Client: The site has a glutamate right beside a patch of leucines and alanines. What are we working with?

Consultant: The target is an HPt domain-containing protein from Chromatiales, and the design is a 67-residue minibinder. All structures and binding effects here are computed, with nothing measured.

Client: The target sequence: MKIIEEILADAQTLRDELALQLKLGTAEAKDEFEKLEPHLHKLKRKTHPIADLAGYTTKELAIAAELRIKADTADDAKTALKLAAEELKDGFEKIKKSI

The starting binder: SKSLKAAIRIFRRAKKKGLVSSEFRIAFLDVLLGDDDDDDDDDDDDVVEKREERNIKKLEELLKKNS

Predicted structure:
């Protein structure tokens, strides 16, 4: 979970910086931001309580269940969550560079 | 699950080929995180399975469109 949390923090920073720049962006950049940002909010909302309160042995499965991800193992859930966090970070970075 | 593993496999292939467009990224995040509201709690297994098949087909179609 530490690696996923670090990636999500980076994605949030990029989202915040991009929100300040977005007035200078094209309509397409604004549309991409509006589609991407809700996924960051959803992932952070579902991971935050579990990361703070639960033990680490099953937390990836618990988070996956909250997100309706059908993961059979903790490793599959971890992979899916890491990929989601990485794509949020990469998505915001790409939009930011397009401005 | 088969659907999750299929989506990840499709995504890794797309990333290796440099085909992850903005539209594809959003579709992949929709698969991983869902965009369903609370009303989907009543869905049975057949409805969920068909939705997952549609999601996988969407990812494959986006790769074909971009290739």
């Amino acid at each position: 979970m530490k690696i996923i949390e670090e990636i999500l923090a980076d994605a949030q920073t990029l989202r915040d910086e991009l929100a300040l720049q977005l007035k200078l962006g094209t309509a397409e950049a604004k549309d991409e931001f509006e589609k991407l940002e809700p996924h960051l909010h959803k992932l952070k909302r579902k991971t935050h309580p579990i990361a703070d309160l639960a033990g680490y042995t099953t937390k990836e499965l618990a988070i996956a269940a909250e997100l309706r991800i059908k993961a059979d193992t903790a490793d599959d859930a971890k992979t899916a969550l890491k990929l989601a966090a990485e794509e949020l970070k990469d998505g915001f970075e790409k939009i930011k560079k397009s401005i | 699950s088969k659907s999750l593993k299929a989506a990840i496999r499709i995504f890794r292939r797309a990333k290796k080929k440099g085909l992850v467009s903005s539209e594809f990224r959003i579709a992949f995040l929709d698969v991983l995180l869902g965009d369903d509201d609370d009303d989907d709690d009543d869905d049975d297994d057949d409805v969920v399975e068909k939705r997952e098949e549609r999601n996988i087909k969407k990812l494959e179609e986006l790769l074909k469109k971009n290739s």

In the binder, F11 rests on target E87, K15 pairs with target E87 and D90, and E52 with target K70. Consider F11L, K15L and E52Y. Do they raise, lower or preserve binding?

Consultant: They lower it, in the prediction. Binder L11 adds contact with target L83, but L15 and Y52 cannot form salt bridges, a likely cost.

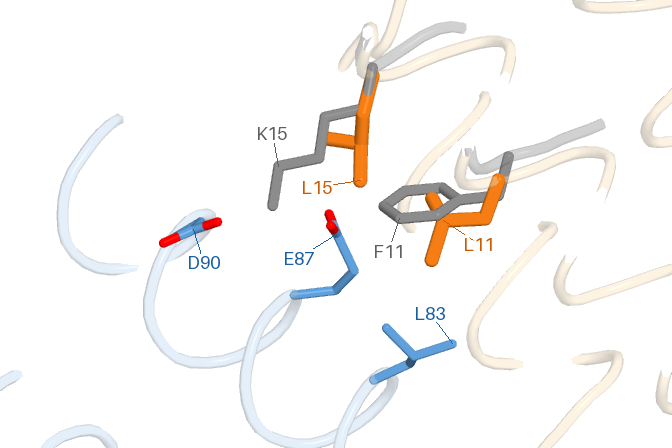
F11L and K15L by target L83, E87 and D90, with old side chains gray, new ones orange and target residues blue. The close-ups each come from a single predicted structure, whose polar contacts are dashed; some don't hold up in repeat predictions, and the text doesn't count them.

Client: Binder I8 touches target L83, while R25 salt-bridges target E87, hydrogen-bonds its backbone and lies against D90 and G91. Is the binder improved by I8M and R25H?

Consultant: It appears not; predicted binding worsens sharply. M8 adds target T79, but H25 keeps only a hydrogen bond to E87. Histidine, shorter and mostly neutral, probably cannot replace arginine.

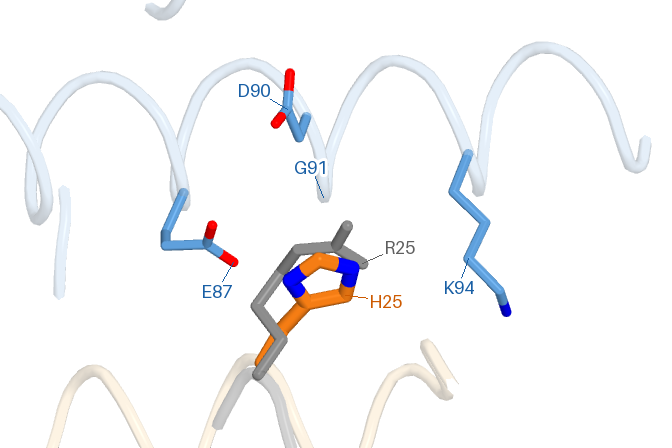
R25H by target E87, D90, G91 and K94.

Client: Binder I26 contacts target K35 and L36, and L29 contacts target H39, A84 and L88. Would I26P with L29A bind better or worse?

Consultant: Far worse, by prediction, with no reliable placement on the target. Proline may distort the second helix, and alanine removes hydrophobic bulk.

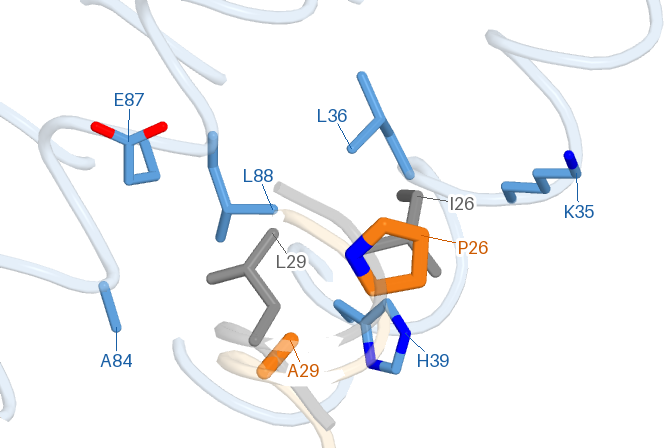
I26P and L29A by target K35, L36, H39, A84 and L88.

Client: Binder L32 sits on target L83 and A84, K15 has its salt bridges and L29 its patch. What are K15V, L29Q and L32Q likely to do?

Consultant: Likely diminish binding greatly. No dependable pose emerges, plausibly because polar glutamines suit this greasy surface poorly.

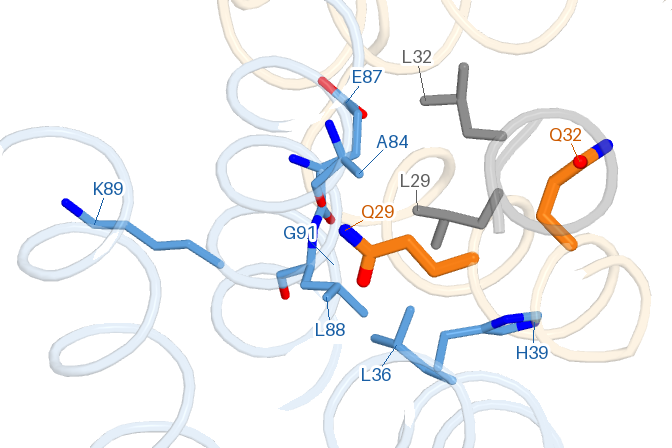
L29Q and L32Q superimposed near target H39, A84 and L88.

Client: Binder L4 nestles against target I69, A71 and A80, and R25 holds target E87. Would L4N and R25E disrupt binding?

Consultant: Yes, severely in the model, which leaves the pose uncertain. Asparagine sacrifices hydrophobic contact, and E25 would presumably repel target E87 and D90.

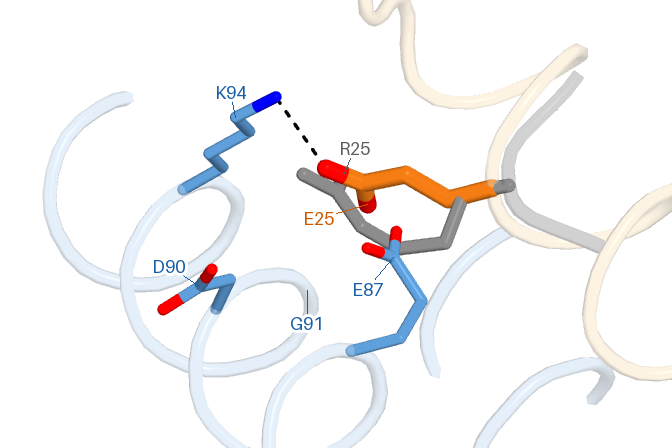
R25E by target E87, D90, G91 and K94.

Client: Consider F11E and L29F, where the old side chains touch target E87 and the patch around A84, respectively. Which way does binding go?

Consultant: Down, as predicted. Binder F29 additionally reaches target L36 and E87, but E11 puts a negative charge beside E87, a possible penalty.

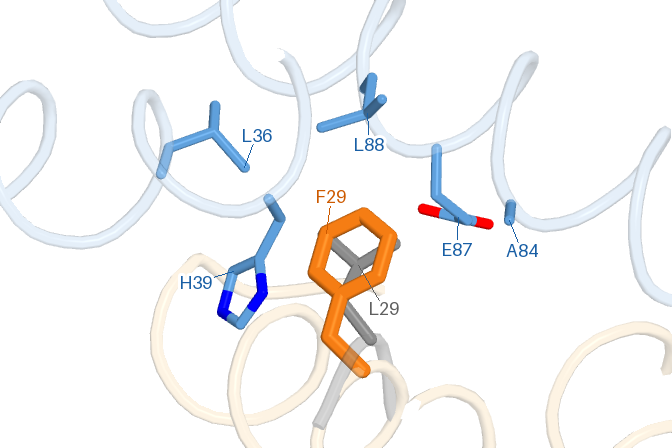
L29F by target L36, H39, A84, E87 and L88.

Client: Binder D36, in the loop, grazes target K42, and E52 pairs with target K70. Do D36A and E52R improve things?

Consultant: It appears so; predicted binding rises, and this becomes the current lead. A36 settles against target P38 and H39, and R52 hydrogen-bonds the backbone of target L67 and R68. Binder D41 and D45 gain salt bridges to target K46 and R68, so a better-seated loop may explain it.

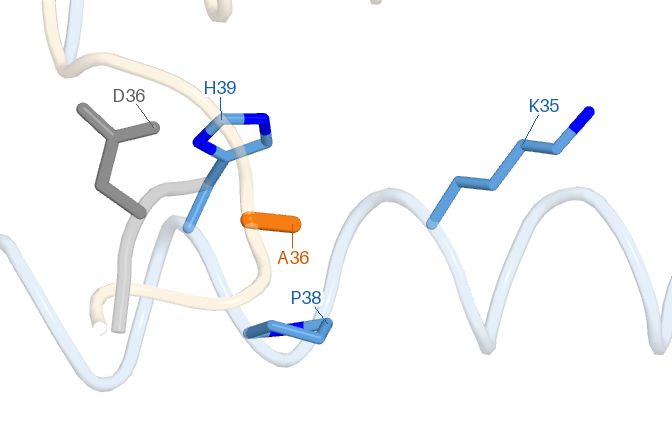
D36A, superimposed near target K35, P38 and H39.

Client: Binder S22 hydrogen-bonds target E32, L32 touches target A84, and R52 holds the target backbone. Would S22T, L32T and R52Y bind better or worse than the current lead?

Consultant: Worse, by prediction. T22 and Y52 keep contact but lose the hydrogen bonds, and the smaller T32 only skims the target. Any of these could contribute.

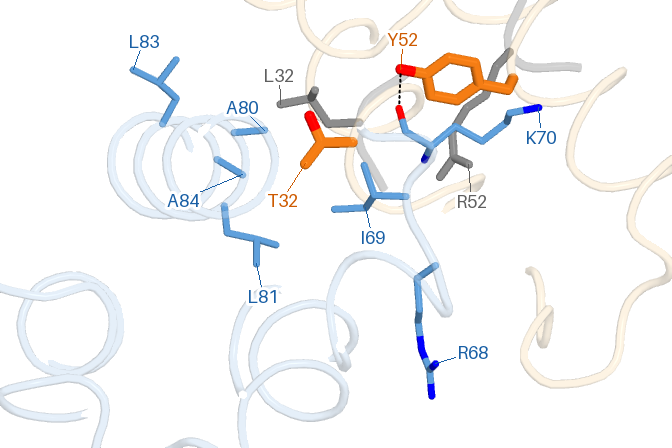
L32T and R52Y by target R68, K70, A80 and A84.

Client: Binder D43 bonds to target R68 through its backbone, and V48 leans on R68. What are D43F and V48A likely to do?

Consultant: Likely diminish binding. F43 retains the backbone bond, but A48 hardly reaches R68, and binder D41 loses target K46. Less packing and less negative charge probably suit this basic region poorly.

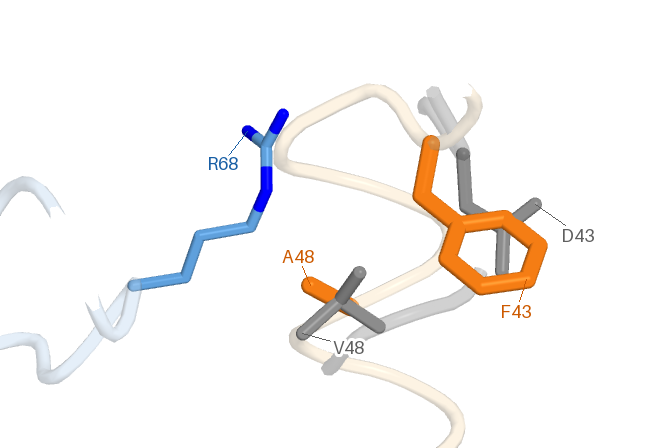
D43F and V48A by target R68.

Client: Binder S1 shares a backbone hydrogen bond with target K70, I8 touches target L83, and D41 pairs with target K46. Would S1K, I8L and D41V disrupt binding?

Consultant: Yes, badly, in the prediction. All three new residues make only glancing contact, suggesting that several separate footholds loosen together.

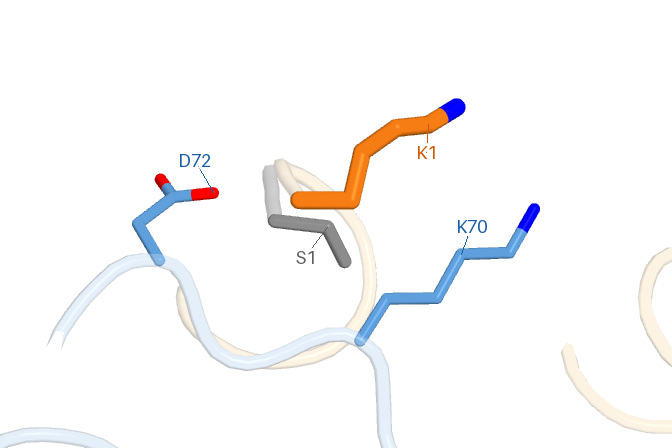
S1K by target K70 and D72.

Client: Consider F11Y and L32N, at the residues touching target E87 and A84, respectively. Is binding raised, lowered or preserved?

Consultant: Lowered, says the model, although Y11 hydrogen-bonds target E87 and N32 the backbone of target A80. Those bonds may not repay stripping water from polar groups and losing leucine's packing.

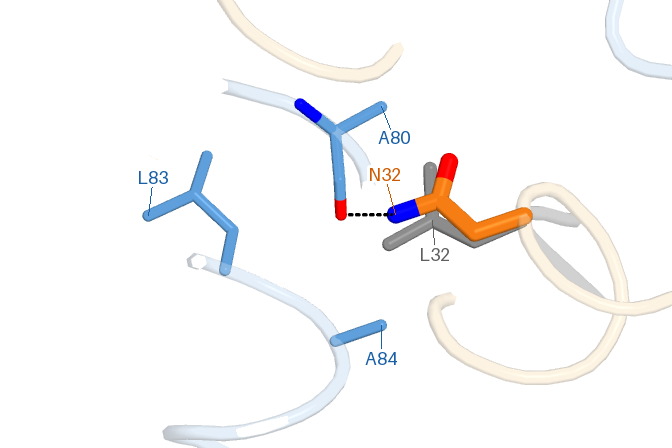
L32N by target A80, L83 and A84.

Client: Binder K15 bridges target E87 and D90, and F28 covers target L83 and E87. Is the binder improved by K15R and F28L?

Consultant: It appears not; computed binding worsens. R15 finds no lasting partner and L28 touches only L83. Keeping the charge seemingly doesn't guarantee keeping the salt bridges.

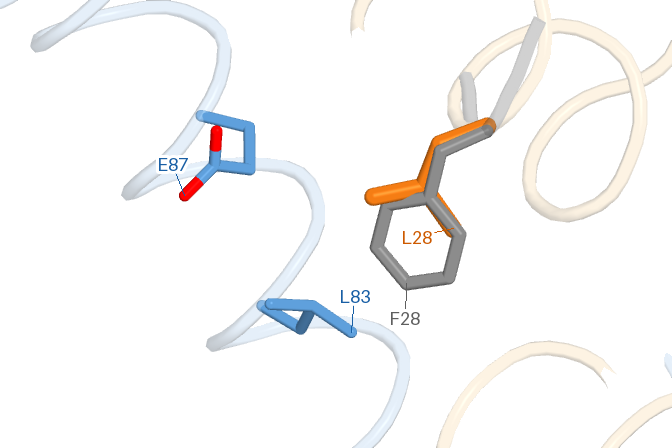
F28L by target L83 and E87.

Client: Binder K5 pairs with target D76, D30 hydrogen-bonds target H39, and V48 touches target R68. Would K5V, D30Q and V48R bind better or worse?

Consultant: Worse, by prediction. V5 loses its partner, Q30 only brushes H39, and R48 sets a positive charge beside R68. Repulsion may be why the backbones of binder D40 and D43 release R68.

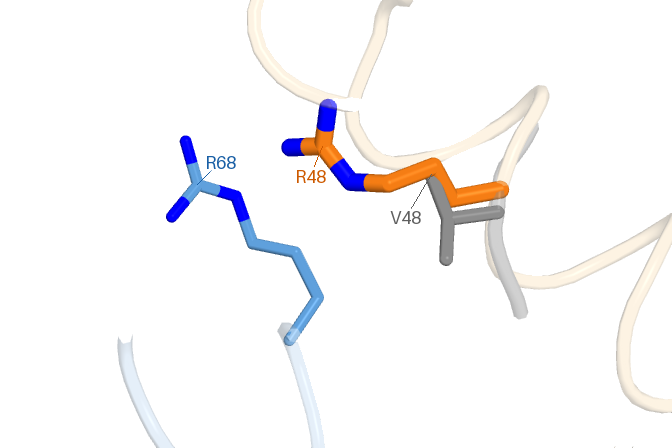
V48R by target R68.

Client: At those same contacts with target H39 and R68, what are D30E and V48I likely to do?

Consultant: Likely nothing, so the current lead stays. I48 packs as valine does, while E30 drops the bond to H39, which suggests that bond is dispensable.

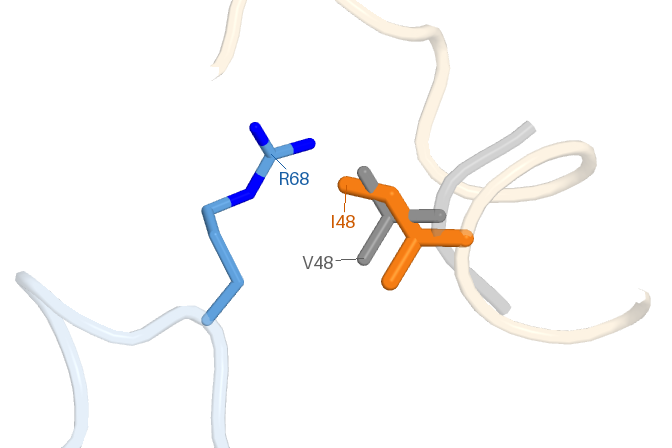
V48I by target R68.

Client: Binder K5, S22 and D30 engage target D76, E32 and H39, respectively. Would K5R, S22D and D30R disrupt binding?

Consultant: No, predicted binding improves, and all three join the current lead. R5 keeps the D76 salt bridge, and R30 scarcely meets H39. D22 gains a salt bridge to target K94, which may outweigh its closeness to the acidic E32.

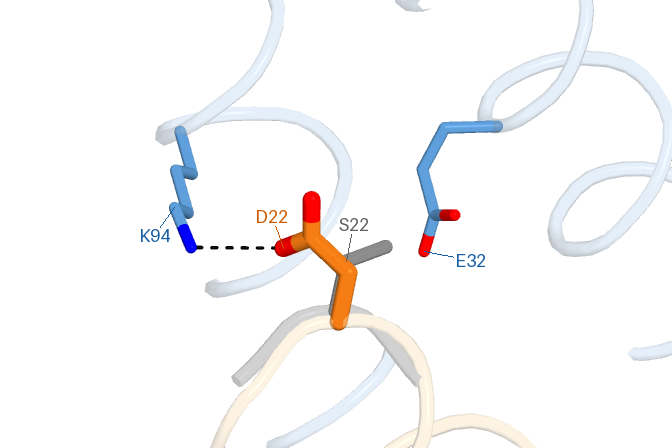
S22D by target E32 and K94.

Client: Consider R25Q and R52I, replacing the arginines that hold target E87 and the backbone of target L67 and R68. What happens to binding?

Consultant: It falls steeply in the model, and the binder shifts. Both replacements make only faint contact, probably for want of arginine's reach and hydrogen-bonding head.

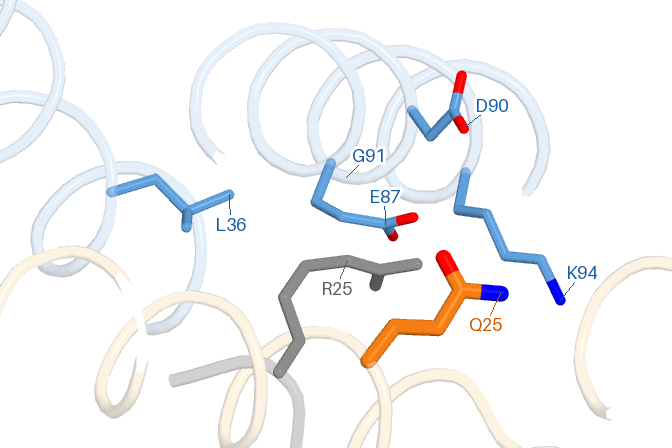
R25Q by target E87, D90, G91 and K94.

Client: Neither A7 nor D38 of the binder touches the target consistently. Is it improved by A7S and D38K?

Consultant: It appears so; predicted binding improves, and both enter the current lead. Neither new residue makes stable contact. The backbone of binder G34 gains a bond to target H39, but the contacts don't really explain the result.

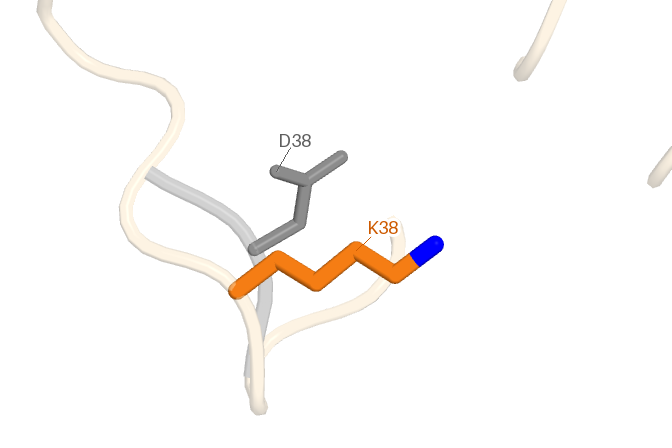
D38K, with no target residue close enough to draw.

Client: Binder L29 sits against target H39, A84 and L88, and D43's backbone bonds to target R68. Would L29F with D43E bind better or worse?

Consultant: Far worse, by prediction. E43 keeps that bond and F29 again touches more residues, but binder L33 loses target L43, and R25 loses target D90. The ring may crowd its neighbors, though neither round with F29 isolates it.

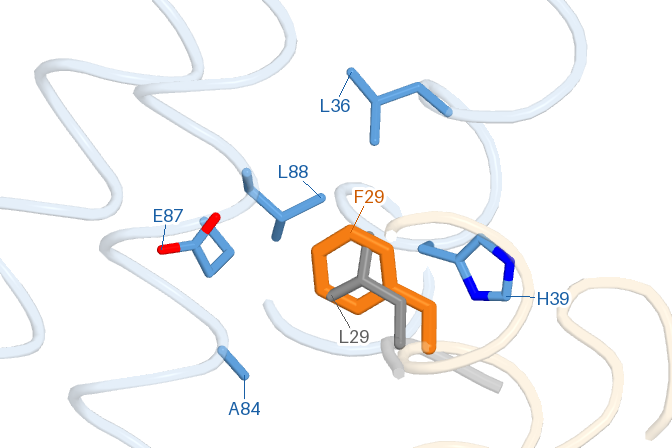
L29F by target L36, H39, A84, E87 and L88.

Client: Binder R25 grips target E87, and R52 bonds to the backbone of target R68. What are R25N and R52W likely to do?

Consultant: Likely diminish binding greatly. N25 keeps only the bond to E87's backbone, and W52 has no persistent contact. Losing the arginines' interactions is again the probable cause.

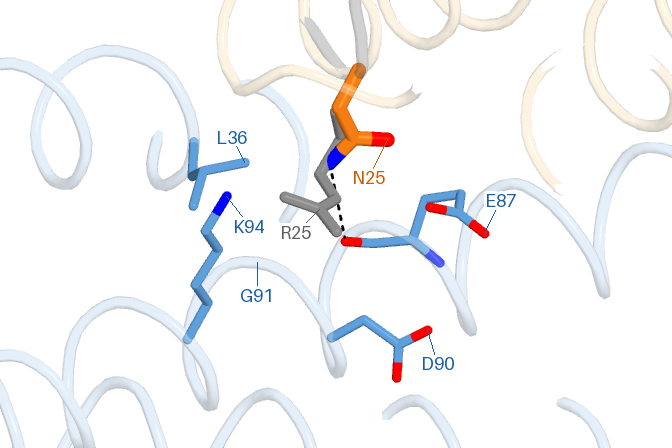
R25N by target E87, D90, G91 and K94.

Client: Which design comes out best?

Consultant: The one carrying K5R, A7S, S22D, D30R, D36A, D38K and E52R. It is predicted to bind far better than the start, with a confidently modelled interface.

Its sequence: SKSLRASIRIFRRAKKKGLVSDEFRIAFLRVLLGDADKDDDDDDDDVVEKRRERNIKKLEELLKKNS

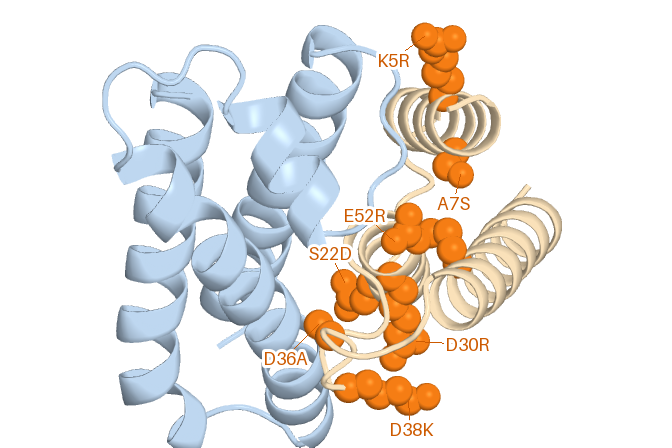
The final complex, with the target pale blue, the binder pale orange and side chains that differ from the start as orange spheres.

Client: So what does this target want?

Consultant: Substitutions always come in groups here, so individual roles are inferred. The predictions favor binder R25 and K15 facing target E87 and D90, with F11 and F28 alongside. They favor aliphatic side chains at binder 4, 8, 26, 29, 32 and 33, covering the surface around target L36, A80, L83, A84 and L88.

At the edges, they favor a positive binder residue 5 for target D76, aspartate at 22 for target K94, and serine at 1 for target K70. Alanine at 36 suits target P38 and H39, and the binder's loop aspartates complement target K42, R45, K46 and R68. Target R68 also takes valine or isoleucine at binder 48, and arginine at 52 against its backbone.

They disfavor replacing R25, proline in the second helix, a ring at 29, small or polar residues at 29 and 32, and like charges beside target E87 or R68.